The target is a Cyanovirin-N domain-containing protein.

Target sequence: MKLLHLTLTTAASLSATVQACAHFWGYITHSPIMGDTMDAGSEMVDDGRVVCSNSWSLRLEGDRFIYGCLPGYSLSVAKNGRDARYHAHGDDYTFGLGARSEKYCCIGACDDKGVKISCTDYSWDHWEFC

Starting nanobody, numbered sequentially along the chain: QVQLVETGGGLVQAGGSLRLSCAASGNISGIYAMGWFRQAPGKQRELVAAIRSNGIPYYADSVKGRFTISRDNTKGSVYLQMNSLKPEDTAVYYCAALVYSSPRTIDAYWGRGTQVTVSS

Backbone model:
């Protein structure tokens, strides 16, 4: 992402720098039964505007989740949560993602009345270009 | 509602084979996957193998290479071929029809179970 700097100097101490601050969050679960799934509510917010959302569209193509995005934007996340690829402002960007953790997925209750299976989670809450 | 009935359990010597069958009845149109689970006395029930409606199988590490799961999607039936059986495979084996609930929670319809006993 290109950072557009608009510098406005007032009283010699204030600079109004416009930065294309991007906020991107999400959550992918891998389970032996379900494969790779992404929780709802994953969005790219670029300069305060939602530009991609998995609630608009999400499809799995090969090893990547592909988001629905506004014209001029594209966003994908590796299904193993390793990275995101983002197109915006005429440029391409790649971000490393996500804390990996081992968790339980539950068949029925997540207690002694159900069956726990091992799952791998990837979660991220990234701020870029700030 | 889905009802599941397991057959094919029994007593077998180590190194032997058994084939488990699971017949499903009722409304099978919501089932995402079917699987075999087992529970030995004093232990928690555990996943043995599962197969998604698209035919992709999963096996627990303890049974890979020895067990094969297969499915007849039109009948909602699932089968477990168990080869090279070991005494530690002794358990009650349960068939399950698995329904997606959320990314980390899977609802299940359970069968009654069939006993598999592997003697040394």

All structures and binding effects described here are computed, and none comes from a laboratory measurement.

The first mutant carries S102Y in CDR3, and its predicted affinity holds steady. Ser102 has no lasting contact, and the tyrosine only grazes target Asp39. Elsewhere, binder Leu98 gains a contact while Tyr32 and Arg104 lose some. The ring appears to find little to hold, and the starting sequence remains the working design.

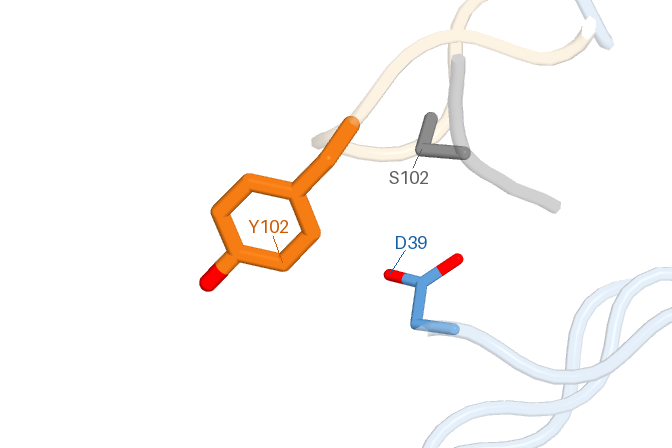
S102Y near target Asp39, with the old binder laid onto the new pose, the old side chain gray, the new one orange and target residues blue. Each close-up shows one of several predicted models, with close polar atoms joined by dashes; some don't hold up in repeat predictions, and the text doesn't count them.

Next is Y32R in CDR1. Predicted verdict: a gain. Like the tyrosine, the arginine rests against target Met34 and hydrogen-bonds to its backbone. Binder Leu98 now meets Met34 too, but it also did so in the neutral S102Y mutant, so the contacts do not readily explain the improvement. Y32R enters the working design.

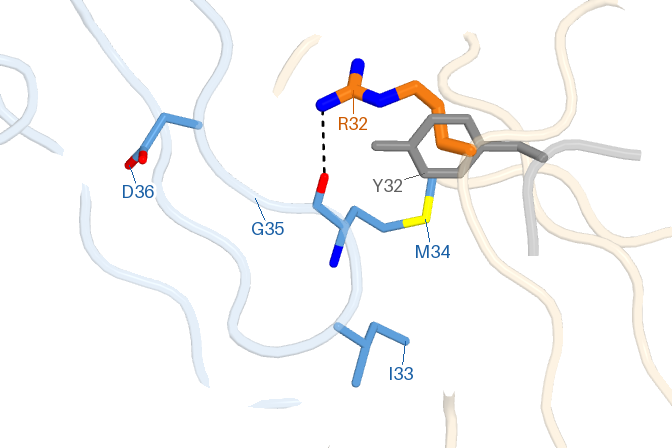
Y32R beside target Ile33, Met34, Gly35 and Asp36.

Per the model, R52W in CDR2 probably lowers affinity sharply. Arg52 hydrogen-bonds to the backbone of target Pro32 and touches Met34. Tryptophan bonds to the Ile33 backbone instead and spreads over Ile33, Met34 and Gly35. Despite that coverage, a bulky, rigid ring may suit this stretch poorly. The edit is dropped.

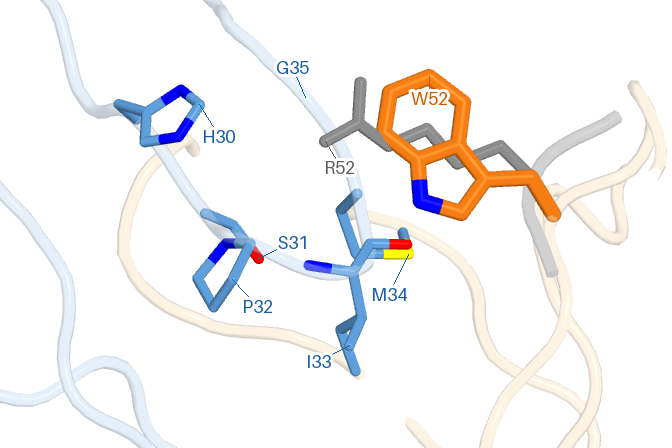
R52W along target His30 to Gly35.

Consider R52E/Y100V, which is predicted to worsen binding greatly. Glu52 touches target Ile33 and Met34 but cannot donate the hydrogen bond to Pro32. In CDR3, Val100 keeps the contact with target Met34 while losing the tyrosine's reach to Thr37 and its bond to the Gly35 backbone. Binder Arg32 also loses its bond to Met34. Either edit could be responsible, and neither is kept.

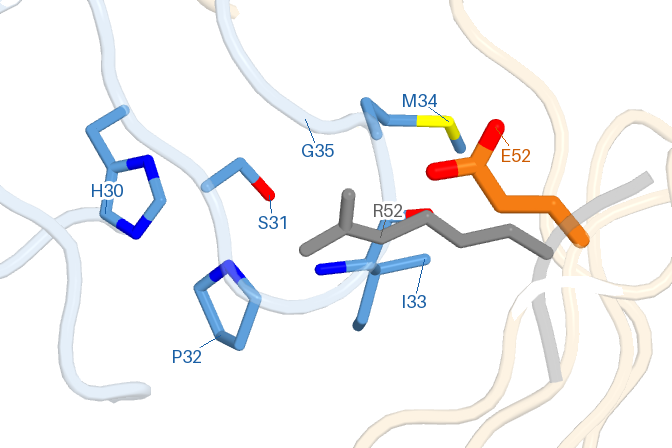
R52E with target Pro32, Ile33, Met34 and their neighbours.

With P103R/T105Q in CDR3, predicted affinity rises. Pro103 simply lies against target Tyr27 and Asp39, whereas Arg103 keeps the Tyr27 contact and engages Asp39 through a salt bridge and a backbone hydrogen bond. Thr105 hardly reaches the target, but the longer Gln105 bonds to its Gly108 backbone. Binder Gln44 and Arg104 gain hydrogen bonds too. Both edits plausibly help, and they join the working design together.

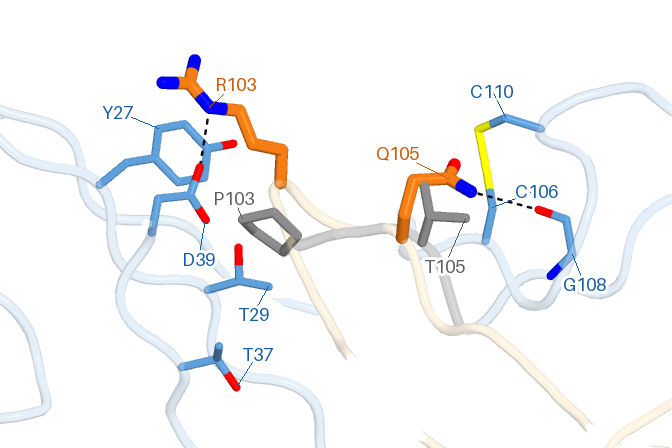
P103R/T105Q with target Tyr27, Asp39, Cys106 and Gly108.

The next mutant is R32K/R104T. Computed verdict: a loss. In CDR3, Arg104 forms a salt bridge with target Asp121, hydrogen-bonds to Tyr27 and Thr29, and lies along Lys103, Cys105 and Cys119. The short threonine retains only the backbone pairing with target Cys106. Lys32 still touches target Met34 but lacks arginine's bonds to Met34 and Thr37. Both positions give up polar contacts, so both arginines may matter, and they stay.

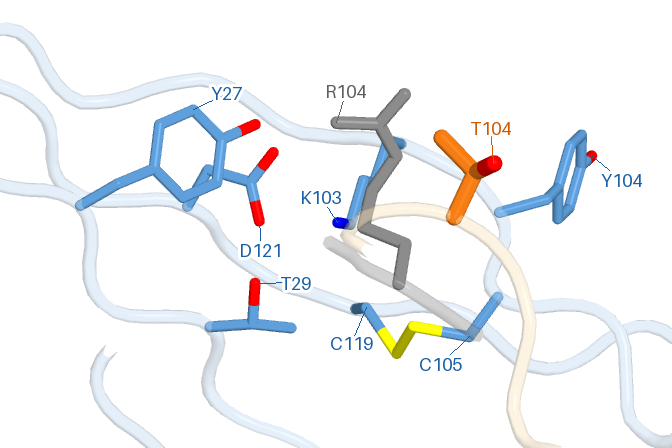
R104T among target Tyr27, Thr29, Lys103, Cys105 and Asp121.

According to the model, R104M/I106P in CDR3 probably weakens binding. Met104 finds no stable partner. Ile106 sits against target Ile33, Met34 and Ile107 and pairs its backbone with Cys106 and Gly108, while proline keeps only Ile107 and Gly108. Proline has no backbone NH, which would account for the missing Cys106 bond, though its cost cannot be separated from that of losing Arg104. The pair is set aside.

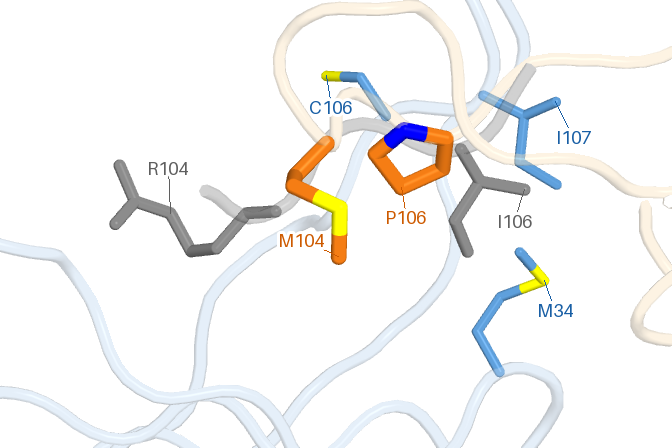
R104M/I106P near target Met34, Cys106 and Ile107, with the old binder laid onto the new pose.

Take Y58R/R104K, which tends to worsen predicted binding. In CDR2, Arg58 covers target Pro32 and Ile33 as the tyrosine does. Lys104 preserves the positive charge, but its salt bridge goes to target Glu102 instead of Asp121, and the bonds to Tyr27 and Thr29 disappear. Charge alone may not replace arginine's branched hydrogen-bonding tip, although Y58R could contribute. Neither edit is retained.

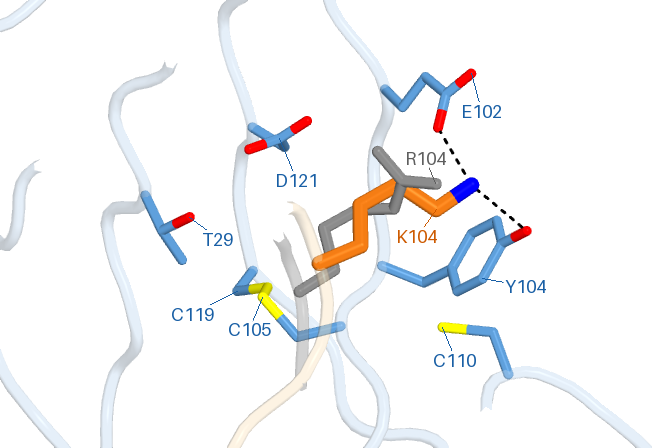
R104K with target Thr29, Glu102, Cys105 and Asp121.

When the binder instead takes Y58R/R104Q, its modelled affinity falls. Arg58 again preserves the tyrosine's contacts. Neutral Gln104 touches target Lys103 and pairs with the Cys106 backbone, but makes no salt bridge and no bond to Tyr27 or Thr29. Every replacement of Arg104 fares worse, which suggests it matters, though each comes with a second edit. The working design is unchanged.

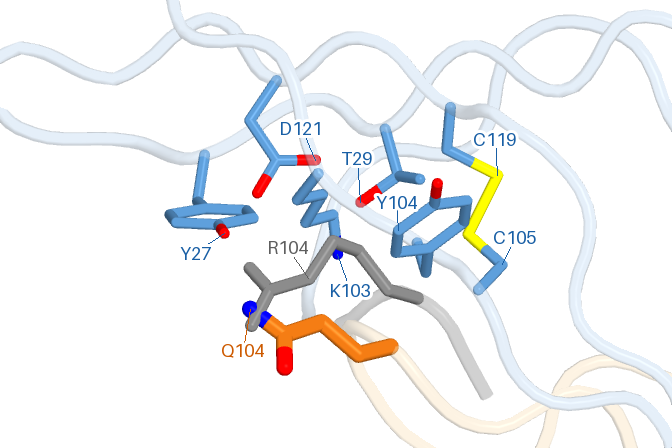
R104Q with target Tyr27, Thr29, Lys103 and Asp121.

Now comes R52Q/S102G. Predicted verdict: a gain. Gln52 gives up the bond to target Pro32 and settles against Ile33 and Met34, while Gly102 makes no lasting contact where serine skimmed Asp39. Binder Arg32 and Tyr100 gain bonds to the target backbone at Asp36 and Ser31, and framework Leu47 meets Ile33, though some other contacts lapse. A smaller residue at 52 or a more flexible CDR3 may improve the seating. Both edits are carried forward.

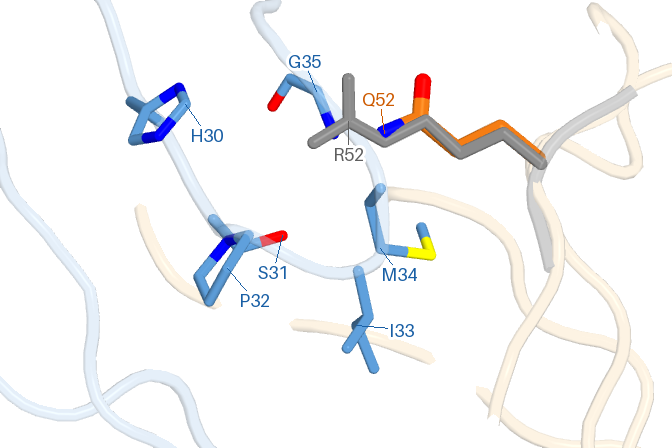
R52Q beside target His30 to Gly35.

Per the model, I106M/A108F in CDR3 probably reduces affinity severely. In the working design, Ile106 fits against target Met34 and Ile107, and Ala108 just brushes Ile107. The mutant cannot be placed reliably on the target, so its contacts are unknown. Crowding by the longer side chains is one possibility. Both edits are discarded.

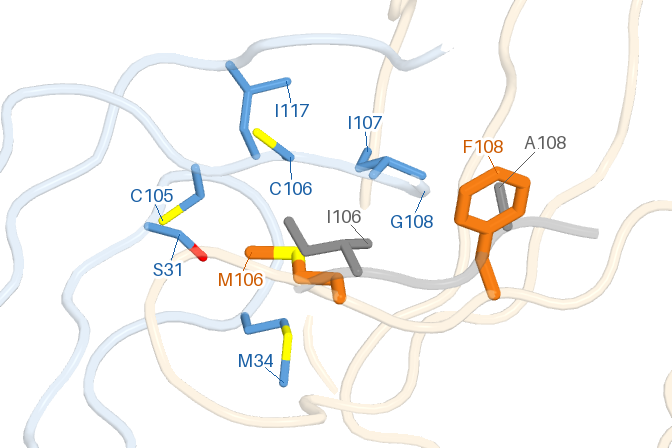
I106M/A108F with target Met34, Cys106, Ile107 and Gly108.

Consider L98I in CDR3, which is expected to weaken binding greatly. Leucine touches target Met34, and isoleucine adds Ile33. However, binder Arg32 loses its bonds to the Met34 and Asp36 backbones, and Gln52 leaves Ile33. Moving the branch point nearer the backbone may disturb the neighbouring contacts. Leu98 stays.

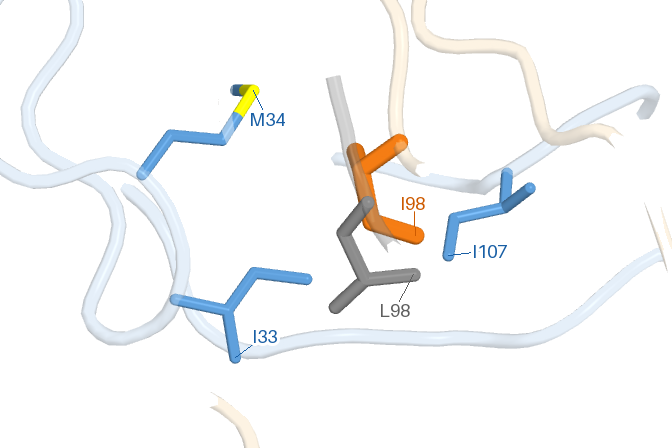
L98I with target Ile33, Met34 and Ile107.

Through L98F the same position is edited again, and predicted affinity falls. Phenylalanine reaches target Ile33 and Ile107 as well as Met34, with nothing lost elsewhere, so the contacts leave the decline unexplained. Together with L98I, it suggests that this site prefers leucine's particular shape, which the working design keeps.

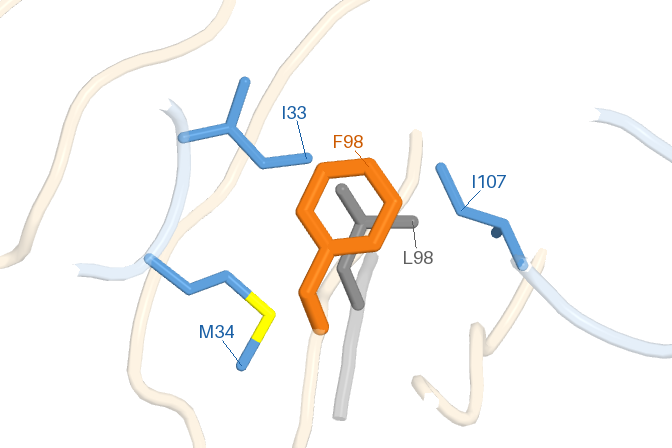
L98F with target Ile33, Met34 and Ile107.

The next edit is Q105W. Computed verdict: neutral. Glutamine hydrogen-bonds to the backbones of target Cys106 and Gly108, whereas tryptophan lies across Cys106, Ala109 and Cys110. The added surface contact may roughly repay the lost bonds. Gln105 remains.

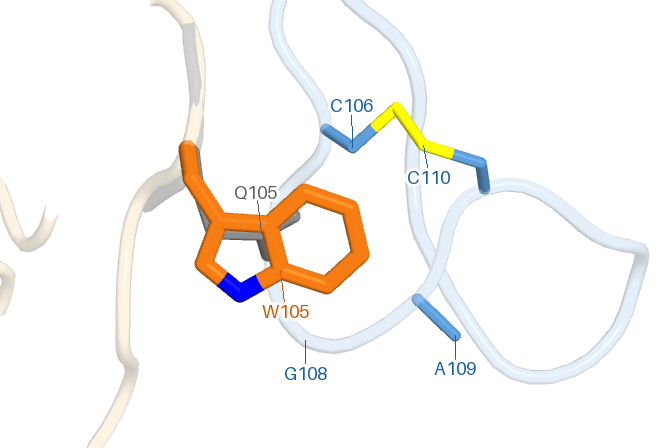
Q105W with target Cys106, Gly108, Ala109 and Cys110.

In the model, Y58V/R103W probably lowers affinity. The smaller Val58 keeps target Ile33 but no longer reaches Pro32. Trp103 stays against target Tyr27 and bonds to Asp121, but forfeits the Asp39 salt bridge. Binder Tyr100 also loses contacts with target Thr29 and Ser31. The cost cannot be assigned to either edit, and neither is adopted.

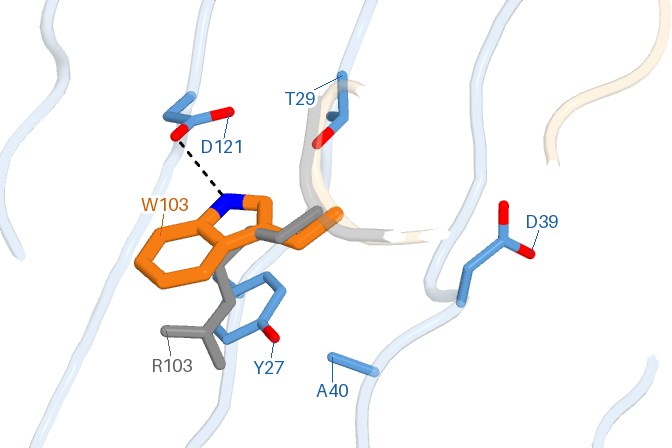
R103W with target Tyr27, Asp39 and Asp121.

The best design overall carries Y32R/R52Q/S102G/P103R/T105Q. It is predicted to bind far better than the start, with moderate confidence in the modelled interface.

Final sequence: QVQLVETGGGLVQAGGSLRLSCAASGNISGIRAMGWFRQAPGKQRELVAAIQSNGIPYYADSVKGRFTISRDNTKGSVYLQMNSLKPEDTAVYYCAALVYSGRRQIDAYWGRGTQVTVSS

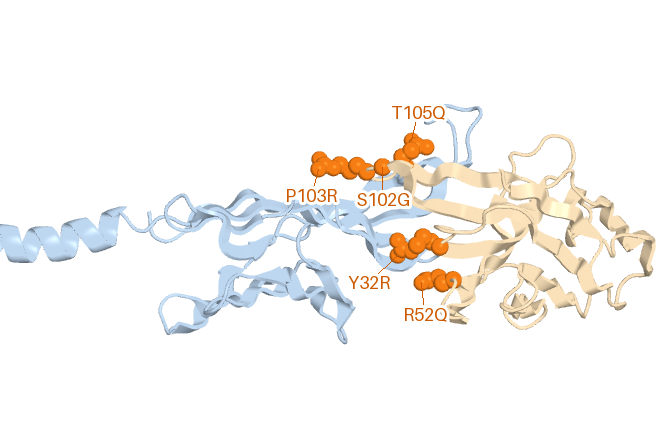
The whole final complex, with the target pale blue, the binder pale orange and the side chains that differ from the start as orange spheres.

The predictions favor a binder that covers the target's hydrophobic Ile33, Met34, Ile107 and Val115 and hydrogen-bonds to the backbone nearby. Framework Phe37, Arg45 and Leu47 provide that cover with CDR2 Ala50, Gln52 and Tyr58 and CDR3 Leu98 and Ile106. Ile106 also pairs its backbone with the target's, while Arg32, Tyr100 and Gln105 supply side-chain hydrogen bonds. Arginines at binder positions 103 and 104 complement target Asp39 and Asp121.

Single edits give the clearest guidance: arginine over tyrosine at 32, leucine over isoleucine or phenylalanine at 98, and no tryptophan at 52, while 102 and 105 tolerate large rings. Paired edits argue more tentatively against replacing Tyr58, Tyr100, Arg103, Arg104 or Ile106, placing an acid at 52, or adding bulk at 108. On this target, the predictions appear to favor matched shape and polar partners over simply touching more residues.